Researcher: The target is a bacterial kinase inhibitor: MKRSAIFAAALASTLAVPALADGFILTSPDIAEGQQLSNDSVFQGFGCEGGNVAPALEWSGAPEGTESFAVTVYDPDAPTGSGWWHWFAFNIPADVTSMPAGSVVSGVQLTNDYGATGFGGACPPPGEVHRYQFTVHALGTTLEIDNSVSNALAGFMVNANSLASATITAVYNR

The starting binder is a nanobody: QVQLVESGGGLVQVGGSLRLSCVVSGSTFGKNMVGWYRQAPGKRREMVADILHFGAAKYAGSVKGRFTISRDNAKKTSYLQMNNVKPEDTGVYYCRLLSSGDYWGQGTQVTVSS

Folding the sequences together gives this model.
């Protein structure tokens, strides 16, 4: 009567750390992978009452040959069939490696999908959890496009010239 | 500079109708979100409606089915059609344009009387 068979399987949890061989890293004091966005980065309008402040971003370890950066915020979960571009900035000088919260961007900014220049915060339909992909790209060139092109076309150009990228995926629901 | 001029406010009887207009100058209007917001005495400014350039609109629950936002991009004008107005619709109505900045008109008074 009574068997003490303790099977202790120590499963080593392998955290999926995106360790790039070139070491290109994006960090932020304001956002983290899988974390709910604060109200500061929620939109002002369309039923949302947030601060509409772009979170602080910092990056390091850009590959040799980097001539510019692009920063994007994309919601793939928006019920549009084509996501929602919250922010697209490009031709950021290669000597810029950070953007404080709400700072002026040293580059070209596109019209976001709200119809405004620069960052537009999160505002998913109530009851839906959406992903917000904050990505920095290190580019091997500057882009010869202006701010009249679509976010999708600019995204194609960025991806075609990207030497490395780093992403933090935050979430938000309301 | 960017200028938003509201018109069409005034006195309206409960259950009546009123149409507000906002003429925008000094900006490219056609790809921007525009909206109407209101502020009652002692309350914060609240969204009434926002509309994207292709016509998708969002309404406050308190006005849905009674108010309609629309836009005429050629005239750089947004409209708020207010139908079946109630006393709680009384306030100052502001036009909003979201573009290179967040722009607001000076406001037009709407007073609903019984």

Where do they meet?

Modeller: Mostly on two target loops, Phe43 to Gly47 and Asp113 to Thr117, with Trp84 contributing from a strand. Numbering runs sequentially along each chain, without an antibody scheme. All structures and binding outcomes here are computed, not measured.

Researcher: Take K31T, N32H, K58L and S99E together. Binder Lys31 grazes target Gly115, and Asn32 hydrogen-bonds to that glycine's backbone. Lys58 rests on target Phe46 near Arg174, while Ser99 pairs backbones with target Thr117. Does the modelled complex tighten or loosen?

Modeller: It loosens. Both hydrogen bonds and the Phe46 contact survive, so the contacts don't explain the decline.

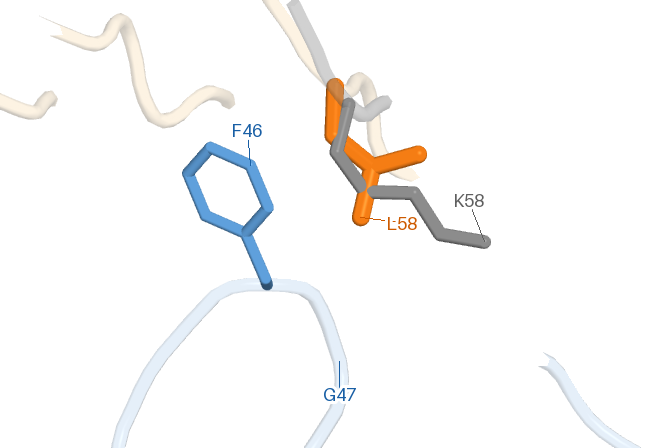
K58L beside target Phe46 and Gly47, with the old side chain gray, the new one orange and target residues blue. In every panel, a dashed line is a polar contact in that particular model; a bond that most other predictions lack is treated as absent in the text.

Researcher: Next come N32G, D50L, R96Y and L98K. Binder Asp50 lies against target Phe46 and hydrogen-bonds to its backbone, Arg96 bonds to the target's Gln44 backbone, and Leu98 packs against target Phe43 and Ala116. How does recognition change?

Modeller: Predicted recognition worsens sharply, with no reliable pose. Stripping polar partners from the target backbone and putting a charge on a hydrophobic patch could both contribute.

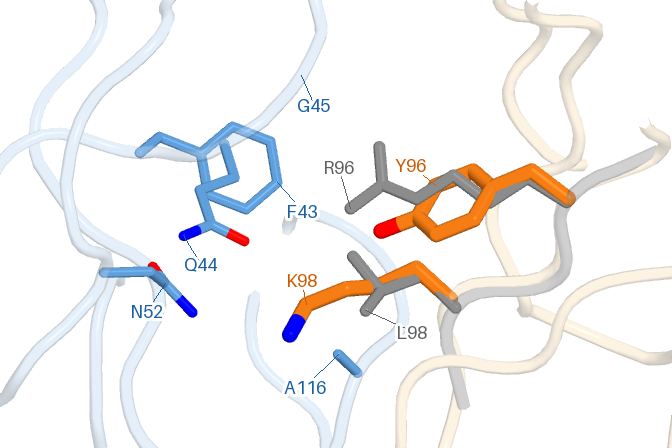
L98K and R96Y overlaid on the earlier pose, near target Phe43, Gln44 and Ala116.

Researcher: What about N32R, D50E, R96Y and D102Y? The first three replace those same hydrogen-bonding residues, and binder Asp102 only brushes target Gln44. Is binding lost?

Modeller: Yes, predicted binding declines steeply, and the placement becomes uncertain. Glutamate keeps aspartate's charge but reaches further, which may misalign a hydrogen bond, though this mutant isolates nothing.

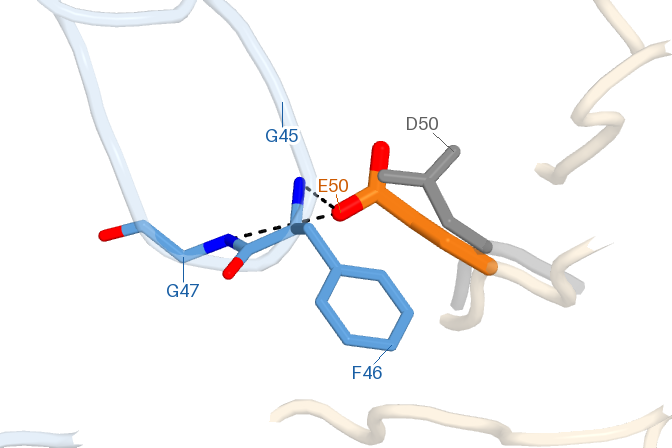
D50E beside target Gly45, Phe46 and Gly47.

Researcher: Binder Leu52 nestles among target Phe46, Trp84 and Tyr114. With L52I alone, would binding suffer?

Modeller: Yes, predicted binding would suffer badly, with no dependable pose. Isoleucine branches closer to the backbone, so it may fit these rings less well in this setting.

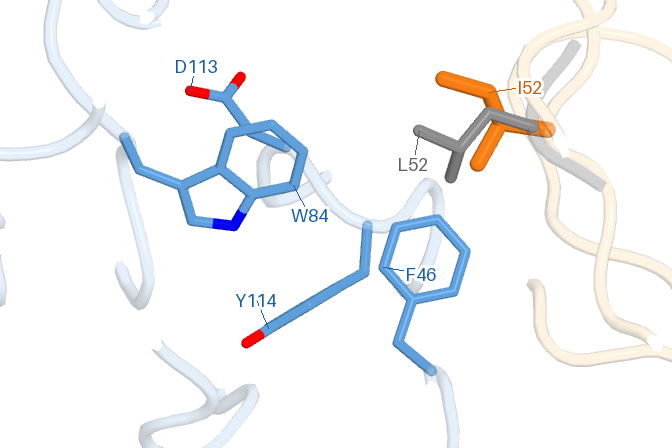
L52I among target Phe46, Trp84 and Tyr114.

Researcher: Binder Lys58 lies on target Phe46, close to the similarly charged Arg174. Is K58I likely to be harmful?

Modeller: Yes, it is predicted to be very harmful, and no convincing complex forms. Removing the positive charge is evidently not enough, and a branched, nonpolar side chain may suit this spot poorly.

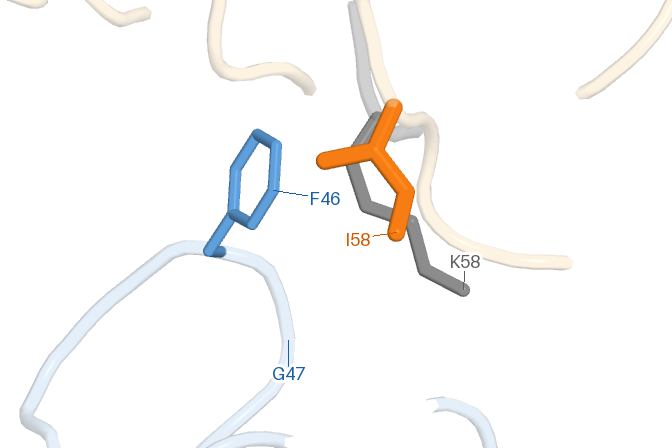
K58I near target Phe46 and Gly47.

Researcher: Binder Phe54, in CDR2, has no consistent contact with the target. What is the expected outcome of F54S?

Modeller: Probably much diminished binding, with the pose unresolved. The contacts offer no explanation, although the ring might support its own loop.

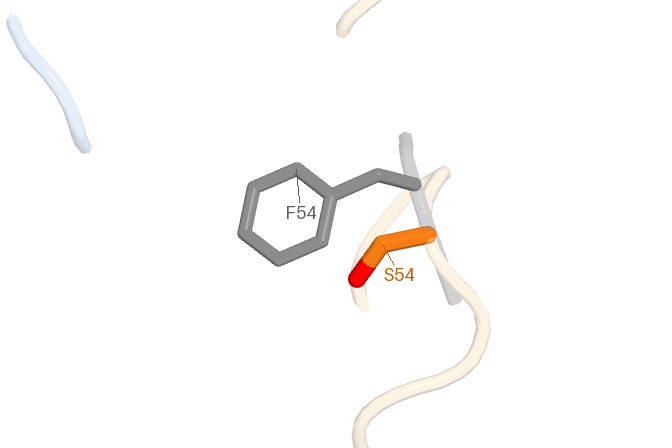
F54S, with no target residue close enough to draw.

Researcher: Consider D50N, L52V, S99G and S100K. Binder Asp50 and Leu52 both touch target Phe46, Ser99 bonds to target Thr117, and Ser100 skims that threonine. Is the modelled complex tighter or looser?

Modeller: Far looser, with no trustworthy pose. Valine offers less surface to the rings, asparagine drops the charge and glycine adds flexibility. Any of these might matter.

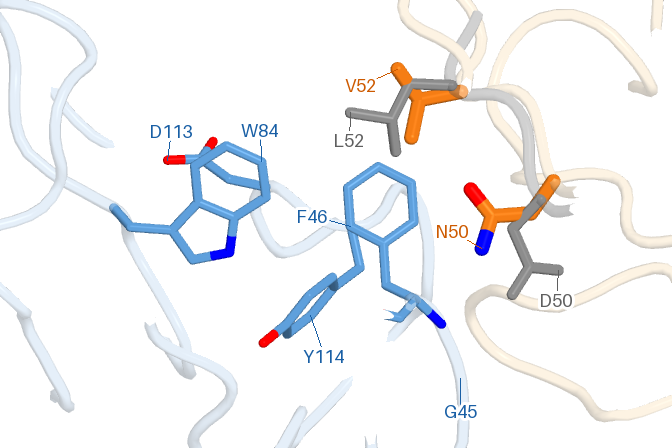
L52V and D50N overlaid on the earlier pose, near target Phe46, Trp84 and Tyr114.

Researcher: K58E reverses the charge of the binder lysine that sits on target Phe46 near Arg174. How does it alter recognition?

Modeller: Predicted recognition improves, and this mutant becomes the current lead. Glu58 still leans on Phe46, and the repulsion from Arg174 is gone. Since isoleucine fares badly here, the negative charge or unbranched shape probably helps, although no salt bridge to Arg174 appears.

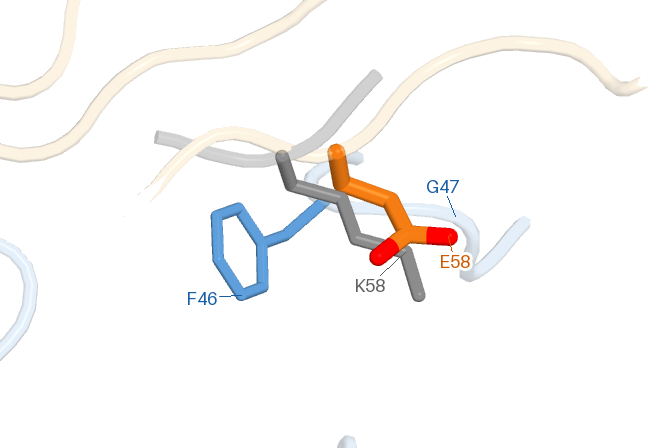
K58E next to target Phe46 and Gly47.

Researcher: In the current lead, binder Leu52 touches target Phe46 and Trp84. Is binding lost with L52I now?

Modeller: Yes, predicted binding declines, though this time a pose holds. Ile52 keeps Phe46 but no longer reaches Trp84, which plausibly accounts for the cost.

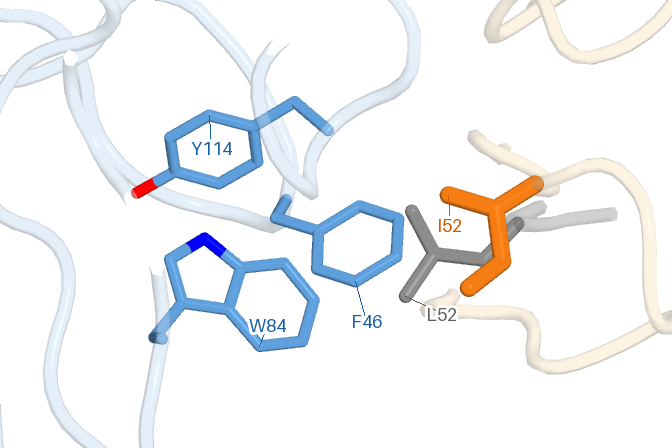
L52I with target Phe46, Trp84 and Tyr114.

Researcher: Binder Phe54 still has no lasting target contact. If F54S were made in the current lead, would binding suffer?

Modeller: Yes, the prediction is weaker. Ser54 makes no regular contact either, so the effect is presumably indirect.

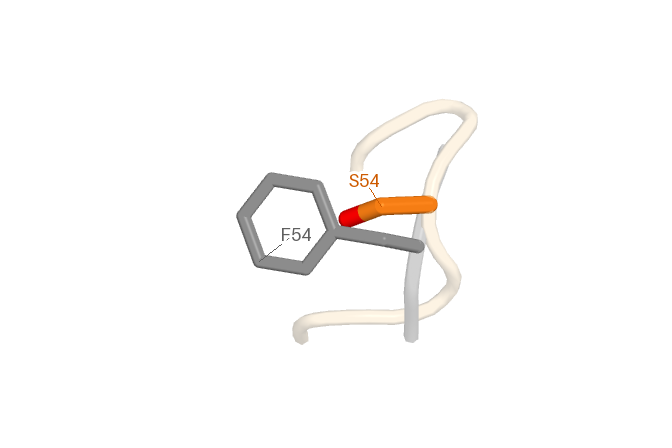
F54S in the Glu58 design, with no target residue near enough to show.

Researcher: Now combine M33N, L52I, L98F and S99G. Binder Met33 spans target Phe43 and Phe46. Leu52 meets Phe46 and Trp84, Leu98 covers Phe43 and Ala116, and Ser99 bonds to Thr117. Is this likely to be harmful?

Modeller: Yes, severely so in the prediction, which finds no firm placement. Short, polar asparagine is probably a poor partner for two phenyl rings, but the other substitutions may share the blame.

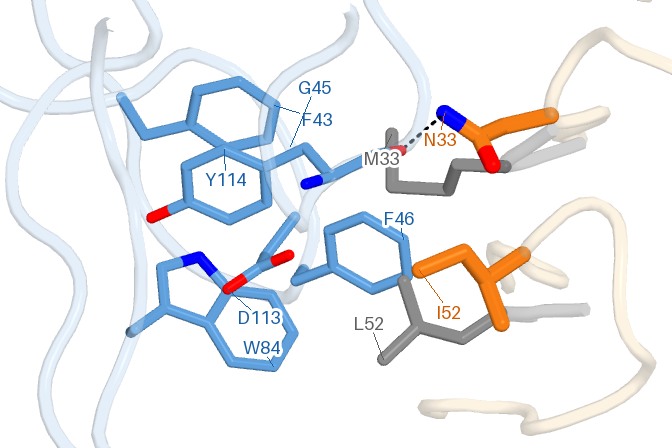
L52I and M33N near target Phe43, Phe46 and Trp84.

Researcher: Another mutant combines L52I, F54S, A56L and S100D. Binder Leu52 touches target Phe46 and Trp84, while Phe54 has no stable contact. Ala56 grazes target Phe46, and Ser100 grazes target Thr117. What is the expected outcome?

Modeller: Probably improved binding, so this becomes the current lead, with Glu58 retained. Ile52 meets Phe46 and Tyr114, and Leu56 now covers Trp84. Ser54 and Asp100 add little or no contact. Binder Arg44 gains a salt bridge to target Glu49, while binder Asn32 loses its bond to Gly115. L52I and F54S each hurt alone, so context matters. Leu56 may supply the Trp84 contact that isoleucine gives up, but no mutant separates its effect from that of Asp100.

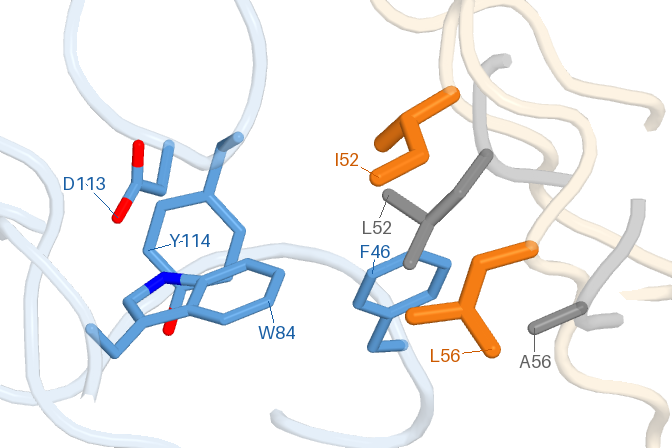
L52I and A56L beside target Phe46, Trp84 and Tyr114.

Researcher: From there, take N32G, D50E, R96K and D100Y. Binder Asn32 only brushes target Tyr114 and Gly115, as Asp100 does Thr117. Asp50 and Arg96 still bond to the backbones of target Phe46 and Gln44. Does the modelled complex tighten or loosen?

Modeller: It loosens greatly, leaving no credible pose. D50E and R96K both preserve charge, so side-chain length and hydrogen-bond geometry may matter there, though neither is tested alone.

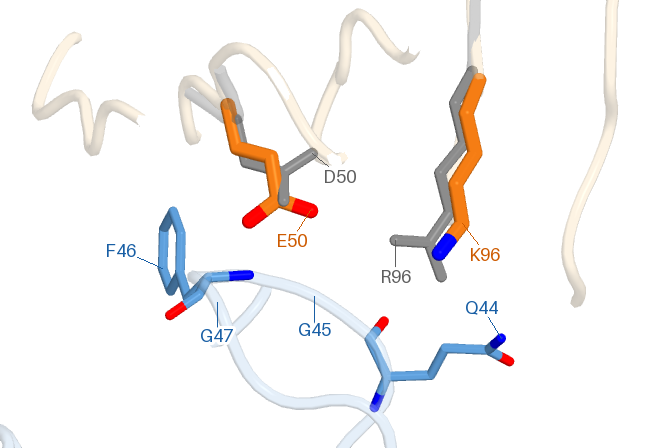
D50E and R96K overlaid on the earlier pose, along target Gln44 to Gly47.

Researcher: Binder Ser99 bonds to target Thr117 through its backbone. How does S99F alter recognition?

Modeller: Predicted recognition worsens markedly. The pose shifts, and Phe99 lies against target Phe43, Tyr114, Gly115 and Ala116 instead of bonding to Thr117. Binder Leu98 leaves Phe43 and Ala116 for Gln44, and binder Arg96 loses its hydrogen bond. The ring seems to win contacts by displacing more useful ones.

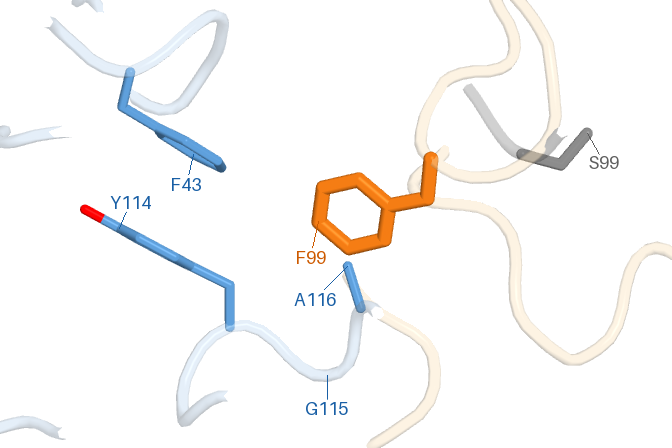
S99F near target Phe43, Tyr114, Gly115 and Ala116, with the old binder overlaid on the new pose.

Researcher: Binder Met33 touches both target Phe43 and Phe46. Is binding lost with M33A?

Modeller: Yes, predicted binding drops heavily. Ala33 reaches only Phe46. Binder Lys31 and Asn32 gain hydrogen bonds to the backbones of target Ser148 and Gly115, but these apparently cannot replace a long, nonpolar side chain spanning both rings.

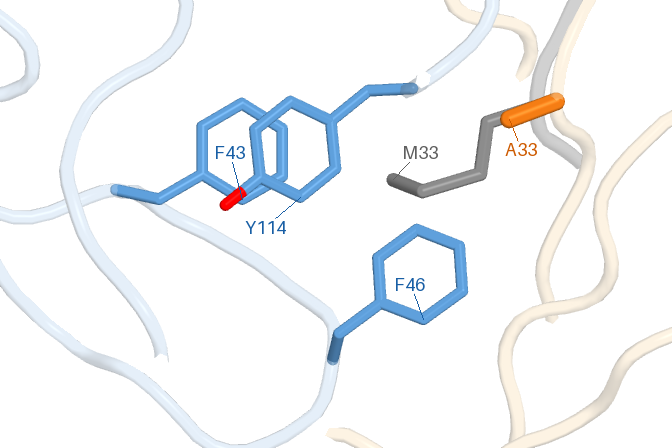
M33A beside target Phe43, Phe46 and Tyr114.

Researcher: Consider N32L, I52V, L56A and L98F. Binder Asn32 skims target Tyr114 and Gly115. Ile52 meets Phe46 and Tyr114, Leu56 covers Trp84, and Leu98 sits on Phe43 and Ala116. Would binding suffer?

Modeller: Yes, predicted binding would suffer greatly, and the pose is undetermined. Two smaller side chains may leave the target's rings uncovered while Phe98 crowds its patch, but the effects can't be separated.

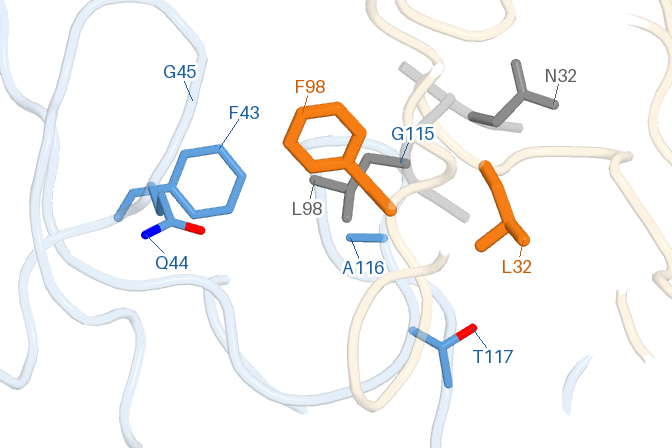
L98F and N32L near target Phe43, Gly115, Ala116 and Thr117.

Researcher: Which design is best overall?

Modeller: The one carrying L52I, F54S, A56L, K58E and S100D. It is predicted to bind far better than the starting nanobody, and its modelled interface is well defined.

Its sequence is: QVQLVESGGGLVQVGGSLRLSCVVSGSTFGKNMVGWYRQAPGKRREMVADIIHSGLAEYAGSVKGRFTISRDNAKKTSYLQMNNVKPEDTGVYYCRLLSDGDYWGQGTQVTVSS

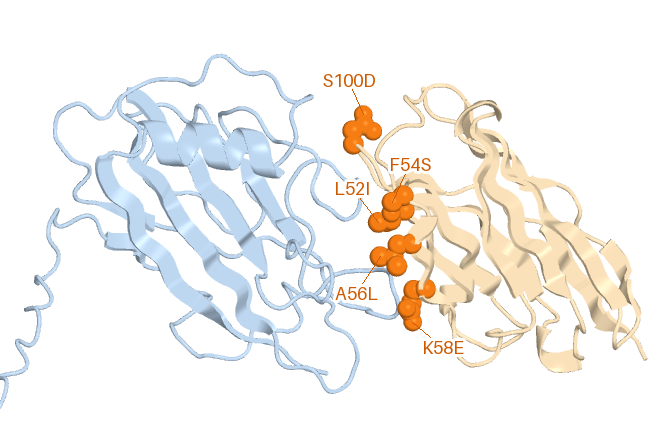
The whole final complex, with the target pale blue, the binder pale orange and side chains that differ from the start as orange spheres.

Researcher: So what does this target want from a binder?

Modeller: The predictions favor close packing over its aromatic residues. Target Phe46 is the hub, surrounded by binder Met33, Met47, Asp50, Ile52 and Glu58. Binder position 33 appears to need a long, nonpolar side chain that also reaches target Phe43, which Leu98 covers along with Ala116. Target Trp84 is best kept against a leucine, at binder position 52 or, in the final combination, 56.

They also favor keeping the hydrogen bonds from binder Asp50, Arg96 and Ser99 to the backbones of target Phe46, Gln44 and Thr117, although Asp50 and Arg96 are only ever changed alongside other residues. Glutamate is preferred at binder position 58, and framework Arg44 complements target Glu49.

The predictions argue against shrinking Met33, putting a bulky ring at 99, placing isoleucine at 58, or making L52I or F54S alone. Extra contacts are no guarantee of better predicted binding when they come at the expense of this core.